The surface this nanobody covers is a patchwork of helix, strand and loop, where greasy side chains lie beside exposed backbone groups. It belongs to the target, a MaoC/PaaZ C-terminal domain-containing protein from Bacillaceae.

Target sequence: MSPTSMISHRLIFSKQDIRDYAEVSGDFNPIHLSEKDAKRMGFKACLVHGMLVMGRIGAVCRAQLGIEAFIKDYDIRFQAPVYVESPYELELEMEGHELSFHLYSKAGSSVIKGKTKINTSRMEDHHEW

Starting nanobody: EVQLVESGGGLVQAGGSLRLSCAASGSFSSILAMGWYRQAPGKQRVVVASIQDDGDPKYSNSVKGRFTISRDNAKNTVYLQMNSLKPEDTAVYYCWLYSGLSGDYWGQGTQVTVSS

This is the structural model for those sequences.
């Protein structure tokens, strides 16, 4: 096994993504849906739901690495908001049973930093990497 | 689980001061903002002041220059110093915390009453 596997993946969360997630989750907090309310609270724009961000990271892990991402036994820090309609760069690094993920803004600032233990089902023949 | 423990409310004469405190307990390393909202009788709950992780405070126009918000990141505690209080500041004041992962947390509220 290679000692380090690193993937870079671009993420953007659309307004429609946020609307869809609000419907499914029942979380209609205006900070996600109203620019006026988000700005009144001191944010630059609407915020993406934290659990939607984590779900998208899990989906990237499955699609790119062939693994199931778990939130169990994890360290995670949101260092800045994830904004709707803004581009981000996700870096994934897997070493053994540990997945490290780091989300960066377009300007290169750290937004999310985390590690998790992963359930490594055998990577399937559908892997692209 | 996150809990918010508020203190410092009460009755004060116009022109007086109060200091509100709110300590957040629980395991959260993803606090993006803390702040204070208030709800006057018959009105909607509105933001009074907020402070983000970078320490850039925001105030509603009605309290600018009179109220000061500050944050002790090591203790996950936010403070609201309220000076030059007016009867229109009478409200229930709610502590608020926003976690990047979990969303909003609210305190139970503390009454501030400013008599003329």
């Amino acid at each position: 096994m290679s000692p380090t596997s690193m993937i870079s993946h671009r993420l953007i969360f659309s307004k429609q993504d946020i609307r869809d997630y609000a419907e499914v989750s029942g979380d209609f907090n205006p900070i996600h849906l109203s620019e006026k309310d988000a700005k009144r609270m001191g944010f630059k724009a609407c915020l993406v739901h934290g659990m939607l961000v984590m779900g998208r990271i899990g989906a990237v892990c499955r699609a790119q690495l062939g693994i199931e991402a778990f939130i169990k036994d994890y360290d995670i820090r949101f260092q800045a908001p994830v904004y709707v309609e803004s581009p981000y760069e996700l870096e994934l690094e897997m070493e053994g049973h540990e997945l490290s993920f780091h989300l960066y803004s377009k300007a290169g600032s750290s937004v999310i930093k985390g590690k998790t233990k992963i359930n490594t089902s055998r990577m399937e023949d559908h892997h692209e990497w | 689980e996150v809990q918010l423990v508020e203190s410092g409310g009460g009755l004060v004469q116009a022109g007086g001061s109060l200091r509100l405190s709110c300590a957040a307990s629980g395991s959260f390393s993803s606090i993006l903002a803390m702040g204070w909202y208030r709800q006057a009788p018959g009105k909607q709950r509105v933001v009074v002041a907020s402070i983000q992780d970078d320490g850039d405070p925001k105030y509603s126009n009605s309290v600018k220059g009179r109220f000061t918000i500050s944050r002790d990141n090591a203790k996950n505690t936010v403070y609201l110093q309220m000076n030059s209080l007016k009867p229109e500041d009478t409200a229930v004041y709610y502590c608020w915390l926003y976690s990047g992962l979990s969303g909003d947390y609210w305190g139970q509220g503390t009454q501030v009453t400013v008599s003329s």

Every structure and binding effect here is computed rather than measured. Residues are numbered sequentially along each chain, not by an antibody scheme. Each trial edits the working design, meaning the best binder so far.

## Trial 1: Arginine at 32

After p.Leu32Arg, the binder is predicted to lose much of its affinity. Its Leu32, in CDR1, rests against target Phe78, Ala80 and Pro81, whereas the variant cannot be placed reliably. This nonpolar patch probably has little to offer a long, charged side chain.

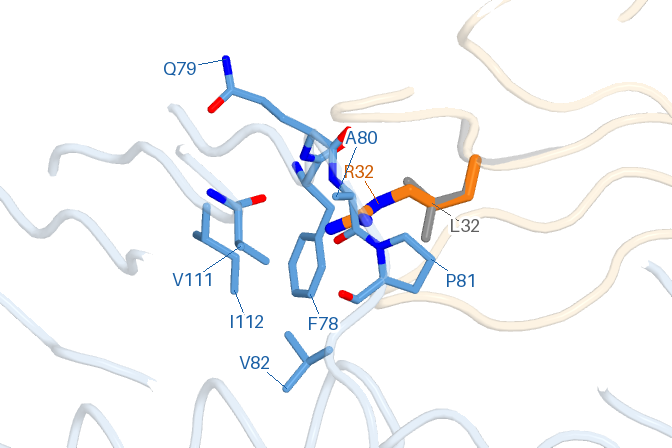
p.Leu32Arg, overlaid on the earlier pose near target Phe78, Ala80 and Pro81, with the old side chain gray, the new one orange and target residues blue. Here and below, any dashes link polar atoms that lie close in one sampled model; the text counts only contacts that most of the models share.

## Trial 2: Two edits in CDR3

Following p.Gly100Asp/p.Leu101Phe, the complex shows severely impaired predicted binding. Binder Gly100 only grazes target Gly50 and Phe78, while Leu101 nestles against target Met51 and Phe78. The variant has no dependable pose. Either the new charge or the larger ring could be responsible.

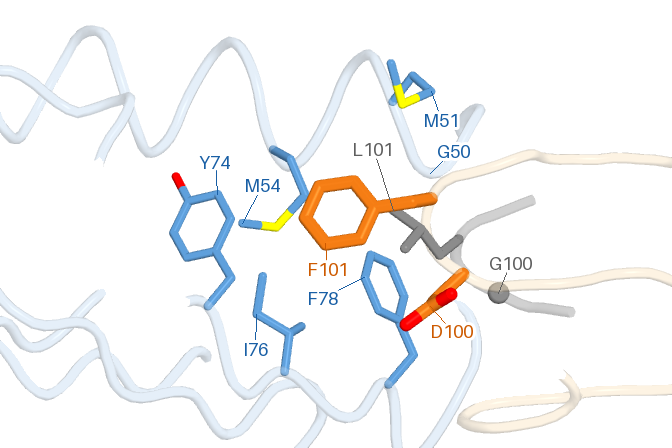
p.Gly100Asp/p.Leu101Phe near target Gly50, Met51 and Phe78.

## Trial 3: Leucine at 98

For p.Tyr98Leu, predicted binding is lower. The binder's CDR3 tyrosine lies against target Ile31 and Leu47, and with leucine the docking becomes uncertain. Greasiness alone seems insufficient, perhaps because leucine lacks the ring's reach and hydroxyl.

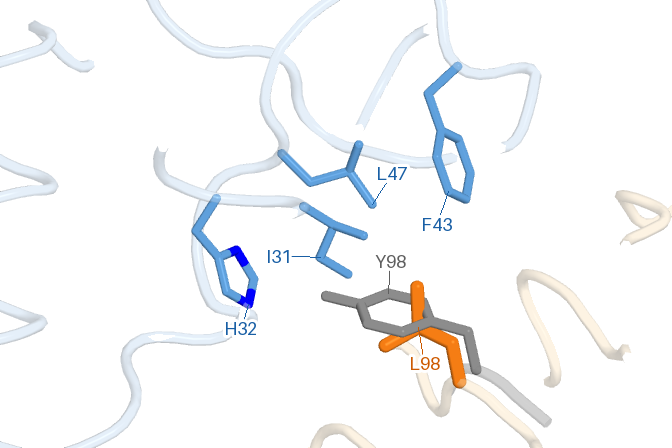
p.Tyr98Leu beside target Ile31 and Leu47.

## Trial 4: Phenylalanine at 32

With p.Leu32Phe, the binder's modelled affinity falls sharply. Leucine's fit against target Phe78, Ala80 and Pro81 gives way to an uncertain pose. Since both a charged and an aromatic replacement fare badly, size and shape probably matter here.

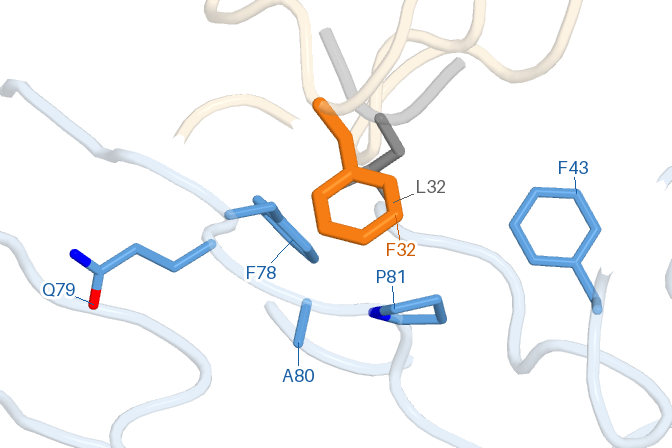
p.Leu32Phe among target Phe43, Phe78, Ala80 and Pro81.

## Trial 5: Tryptophan at 98

The predicted outcome for p.Tyr98Trp, against the working design, is a large loss. No reliable arrangement replaces tyrosine's contact with target Ile31 and Leu47. With smaller and larger side chains both losing, the site appears closely matched to tyrosine.

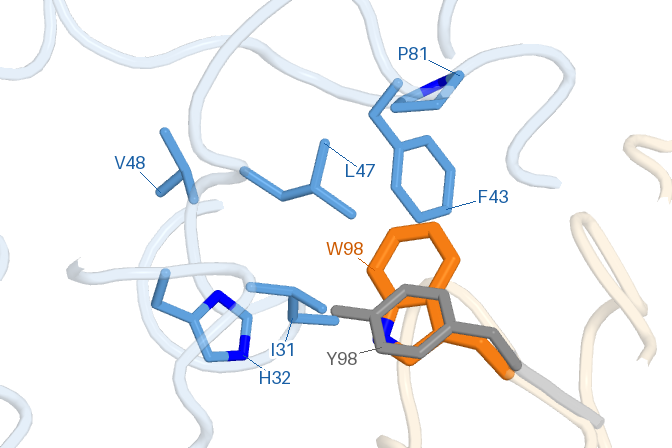
p.Tyr98Trp near target Ile31, His32 and Leu47.

## Trial 6: Arginine at 52

After p.Gln52Arg, the binder is expected to gain affinity. In CDR2, arginine keeps glutamine's hydrogen bond to the target's Gly42 backbone and its contact with Phe43, and adds a hydrogen bond to target Tyr83. Binder Leu32 also trades target Phe78 for Phe43. Arginine's longer reach and extra donors may explain the gain, and the edit is carried forward.

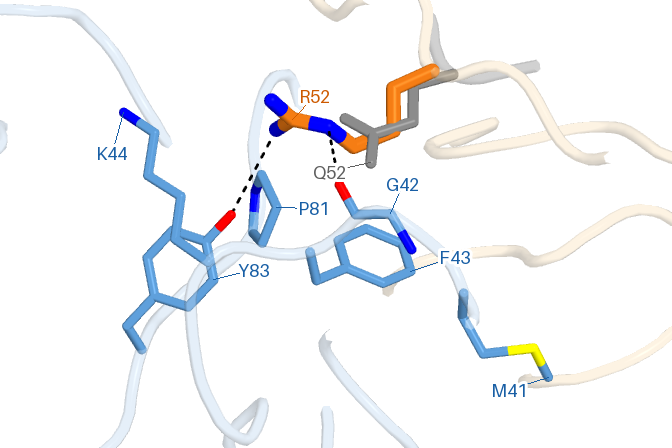
p.Gln52Arg with target Gly42, Phe43 and Tyr83.

## Trial 7: Alanine at 104

Following p.Asp104Ala, modelled binding is impaired. The binder's CDR3 aspartate hydrogen-bonds to target Asn29, which alanine merely brushes. Binder Arg52 also loses target Tyr83, and Leu32 returns from target Phe43 to Phe78. The likeliest cost is the missing polar link, which a methyl group cannot supply.

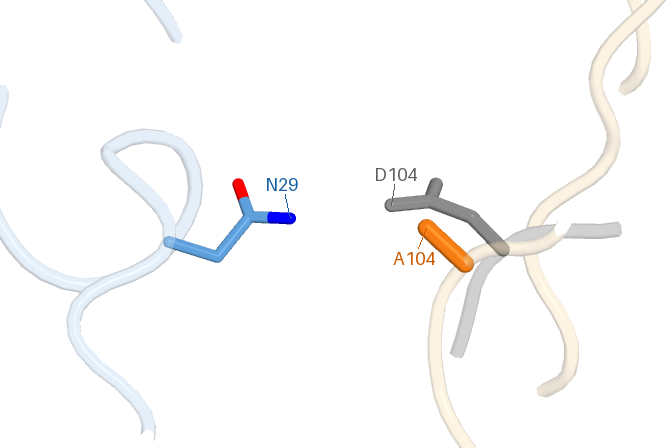
p.Asp104Ala beside target Asn29.

## Trial 8: Methionine at 96

For p.Trp96Met, computed binding is much lower. Binder Trp96, at the base of CDR3, leans on target Met41, but the variant finds no convincing pose. A flexible chain may be a poor substitute for the broad, rigid indole ring.

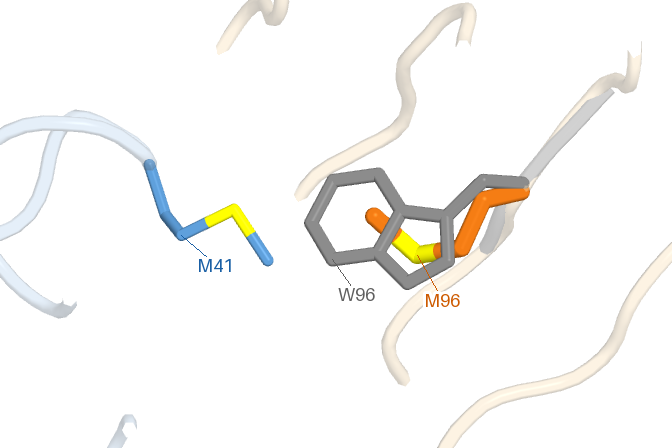
p.Trp96Met, overlaid on the earlier pose beside target Met41.

## Trial 9: Phenylalanine at 96

With p.Trp96Phe, predicted affinity falls steeply. The pose is again uncertain, so keeping a ring opposite target Met41 is not enough. Tryptophan's full bulk may be needed, either for that contact or to support the binder's own loop.

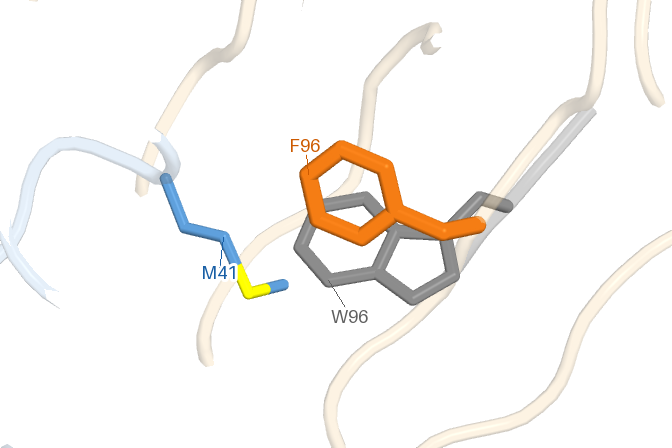
p.Trp96Phe beside target Met41.

## Trial 10: Tyrosines at 29 and 100

The computed outcome for p.Ser29Tyr/p.Gly100Tyr is a heavy loss. Binder Ser29, in CDR1, hydrogen-bonds to the target's Ile76 backbone and touches Arg77, while Gly100 skims target Gly50 and Phe78. The variant cannot be docked with confidence. Either ring might crowd a close approach.

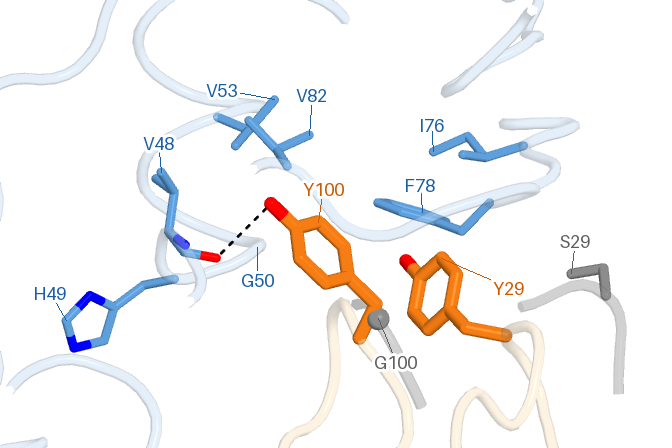
p.Ser29Tyr/p.Gly100Tyr near target Gly50, Ile76 and Phe78.

## Trial 11: Edits at 58 and 102

After p.Lys58His/p.Ser102Thr, predicted affinity is about level with the working design. In CDR2, histidine sits against target Gly42 as lysine does, and neither serine nor threonine at CDR3 position 102 holds a lasting contact. Binder Leu32 regains target Phe78, while Arg52 loses its bond to target Tyr83, suggesting that bond is not essential. Neither edit is kept.

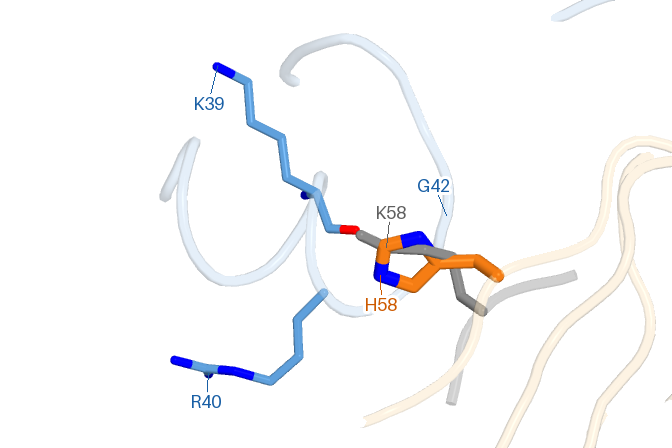
p.Lys58His near target Lys39, Arg40 and Gly42.

## Trial 12: Positive charges at 29 and 100

Following p.Ser29Arg/p.Gly100Lys, the complex shows greatly weakened predicted binding. Binder Ser29's bond to the target's Ile76 backbone and Gly100's light touch give way to an unreliable pose. Crowding or repulsion from target Arg77 could contribute. Every replacement of Gly100 so far adds bulk and loses, but always alongside another edit.

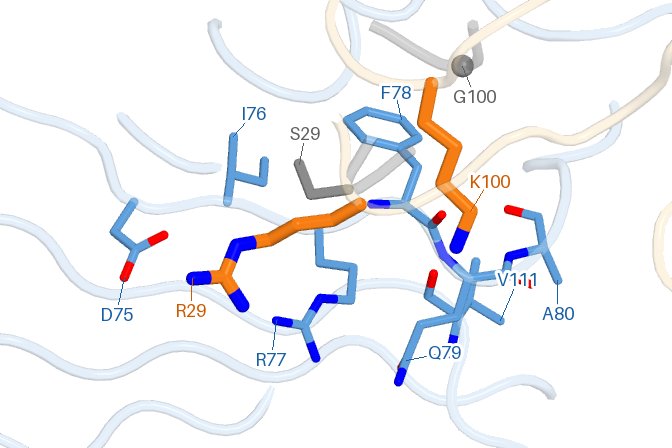
p.Ser29Arg/p.Gly100Lys, overlaid on the earlier pose near target Ile76, Arg77 and Phe78.

## Trial 13: Glutamine at 50

For p.Ser50Gln, modelled binding is far lower. The binder's CDR2 serine hydrogen-bonds to the backbone of target Met41, and the variant has no trustworthy placement. Glutamine can also donate hydrogen bonds, but is probably too long for this gap.

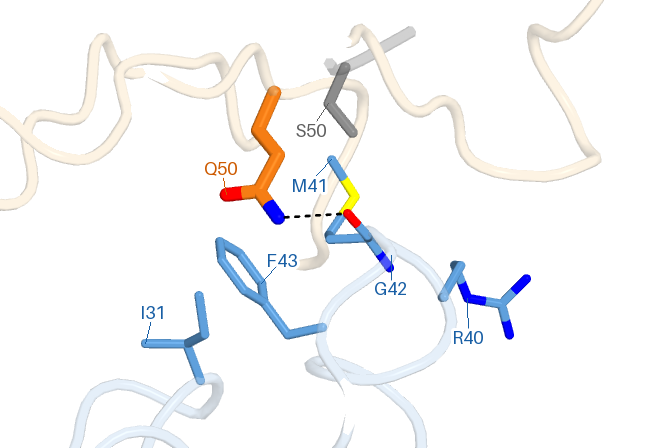
p.Ser50Gln near target Arg40, Met41 and Gly42.

## Trial 14: Two edits in CDR2

With p.Asp53Asn/p.Lys58His, the binder's predicted affinity rises greatly. Binder Asp53 has no stable contact, whereas asparagine, whose amide can donate a hydrogen bond, engages the target's Gln79 backbone. Histidine at 58 keeps lysine's contact with target Gly42, and now also meets Arg40 and hydrogen-bonds to the Lys39 backbone.

Elsewhere, binder Leu32 regains target Phe78, and Trp96 loses target Met41. Binder Arg52 gives up target Tyr83 and lies near the similarly charged Lys44. Histidine's lack of benefit in trial 11 hints that asparagine matters, but asparagine is untested alone and the two may cooperate. Both edits are carried forward.

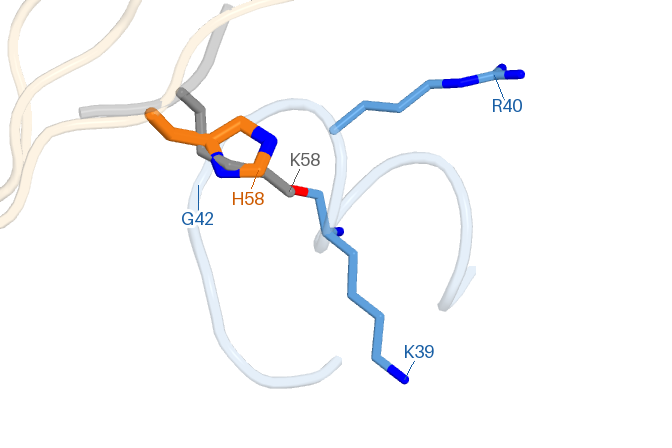
p.Lys58His with target Lys39, Arg40 and Gly42.

## Trial 15: Threonine at 102

The predicted outcome for p.Ser102Thr is a wash. Neither side chain at this binder position engages the target consistently, so the extra methyl group apparently has little to act on. Serine stays.

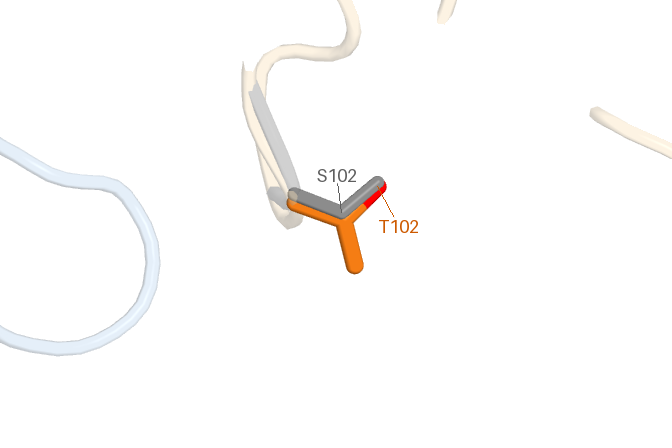
p.Ser102Thr, with no target residue close enough to draw.

## Trial 16: Threonine at 28

After p.Phe28Thr, the binder is expected to gain affinity over the working design. Neither residue at this CDR1 position keeps a contact with the target, so the contacts do not explain the gain. The edit is kept.

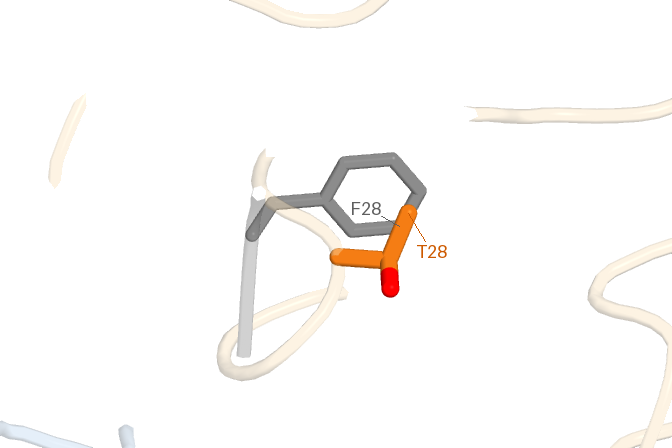
p.Phe28Thr, with no target residue near enough to show.

## What this target wants

The best design overall carries p.Phe28Thr/p.Gln52Arg/p.Asp53Asn/p.Lys58His. It has a confidently modelled interface and is predicted to bind far better than the starting nanobody.

Final sequence: EVQLVESGGGLVQAGGSLRLSCAASGSTSSILAMGWYRQAPGKQRVVVASIRNDGDPHYSNSVKGRFTISRDNAKNTVYLQMNSLKPEDTAVYYCWLYSGLSGDYWGQGTQVTVSS

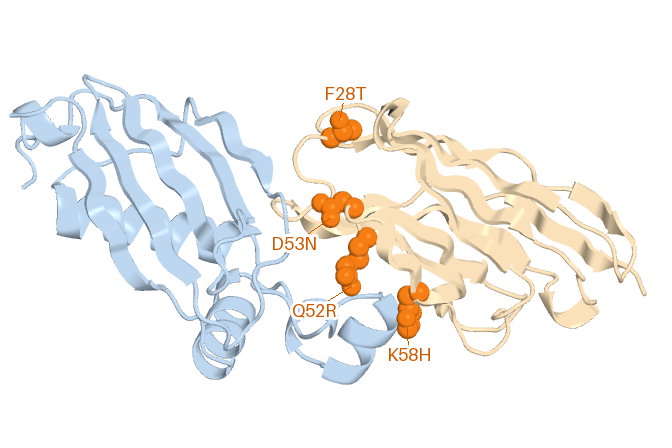
The final complex, with the target pale blue, the binder pale orange and side chains that differ from the start as orange spheres.

The predictions favor polar side chains that reach the target's backbone. Binder Ser29, Ser30 and Asn53 bond to target Ile76, Phe78 and Gln79, respectively. Binder Ser50, Arg52 and His58 do the same for target Met41, Gly42 and Lys39. Binder Asp104 adds a polar link to target Asn29.

They also favor closely fitted packing. Binder Leu32 lies among target Phe43, Phe78, Ala80 and Pro81, and Leu101 meets target Phe78. Binder Tyr98 covers target Ile31 and Leu47 and, in the final model, hydrogen-bonds to His32. Tryptophan is preferred at binder position 96 and threonine over phenylalanine at 28, though neither holds a steady contact in that model.

The models disfavor enlarging binder Leu32 or Ser50, resizing Tyr98, shrinking Trp96 and removing Asp104's polar group. Added bulk or charge at binder positions 29, 100 and 101 also looks risky, although that evidence comes only from paired edits.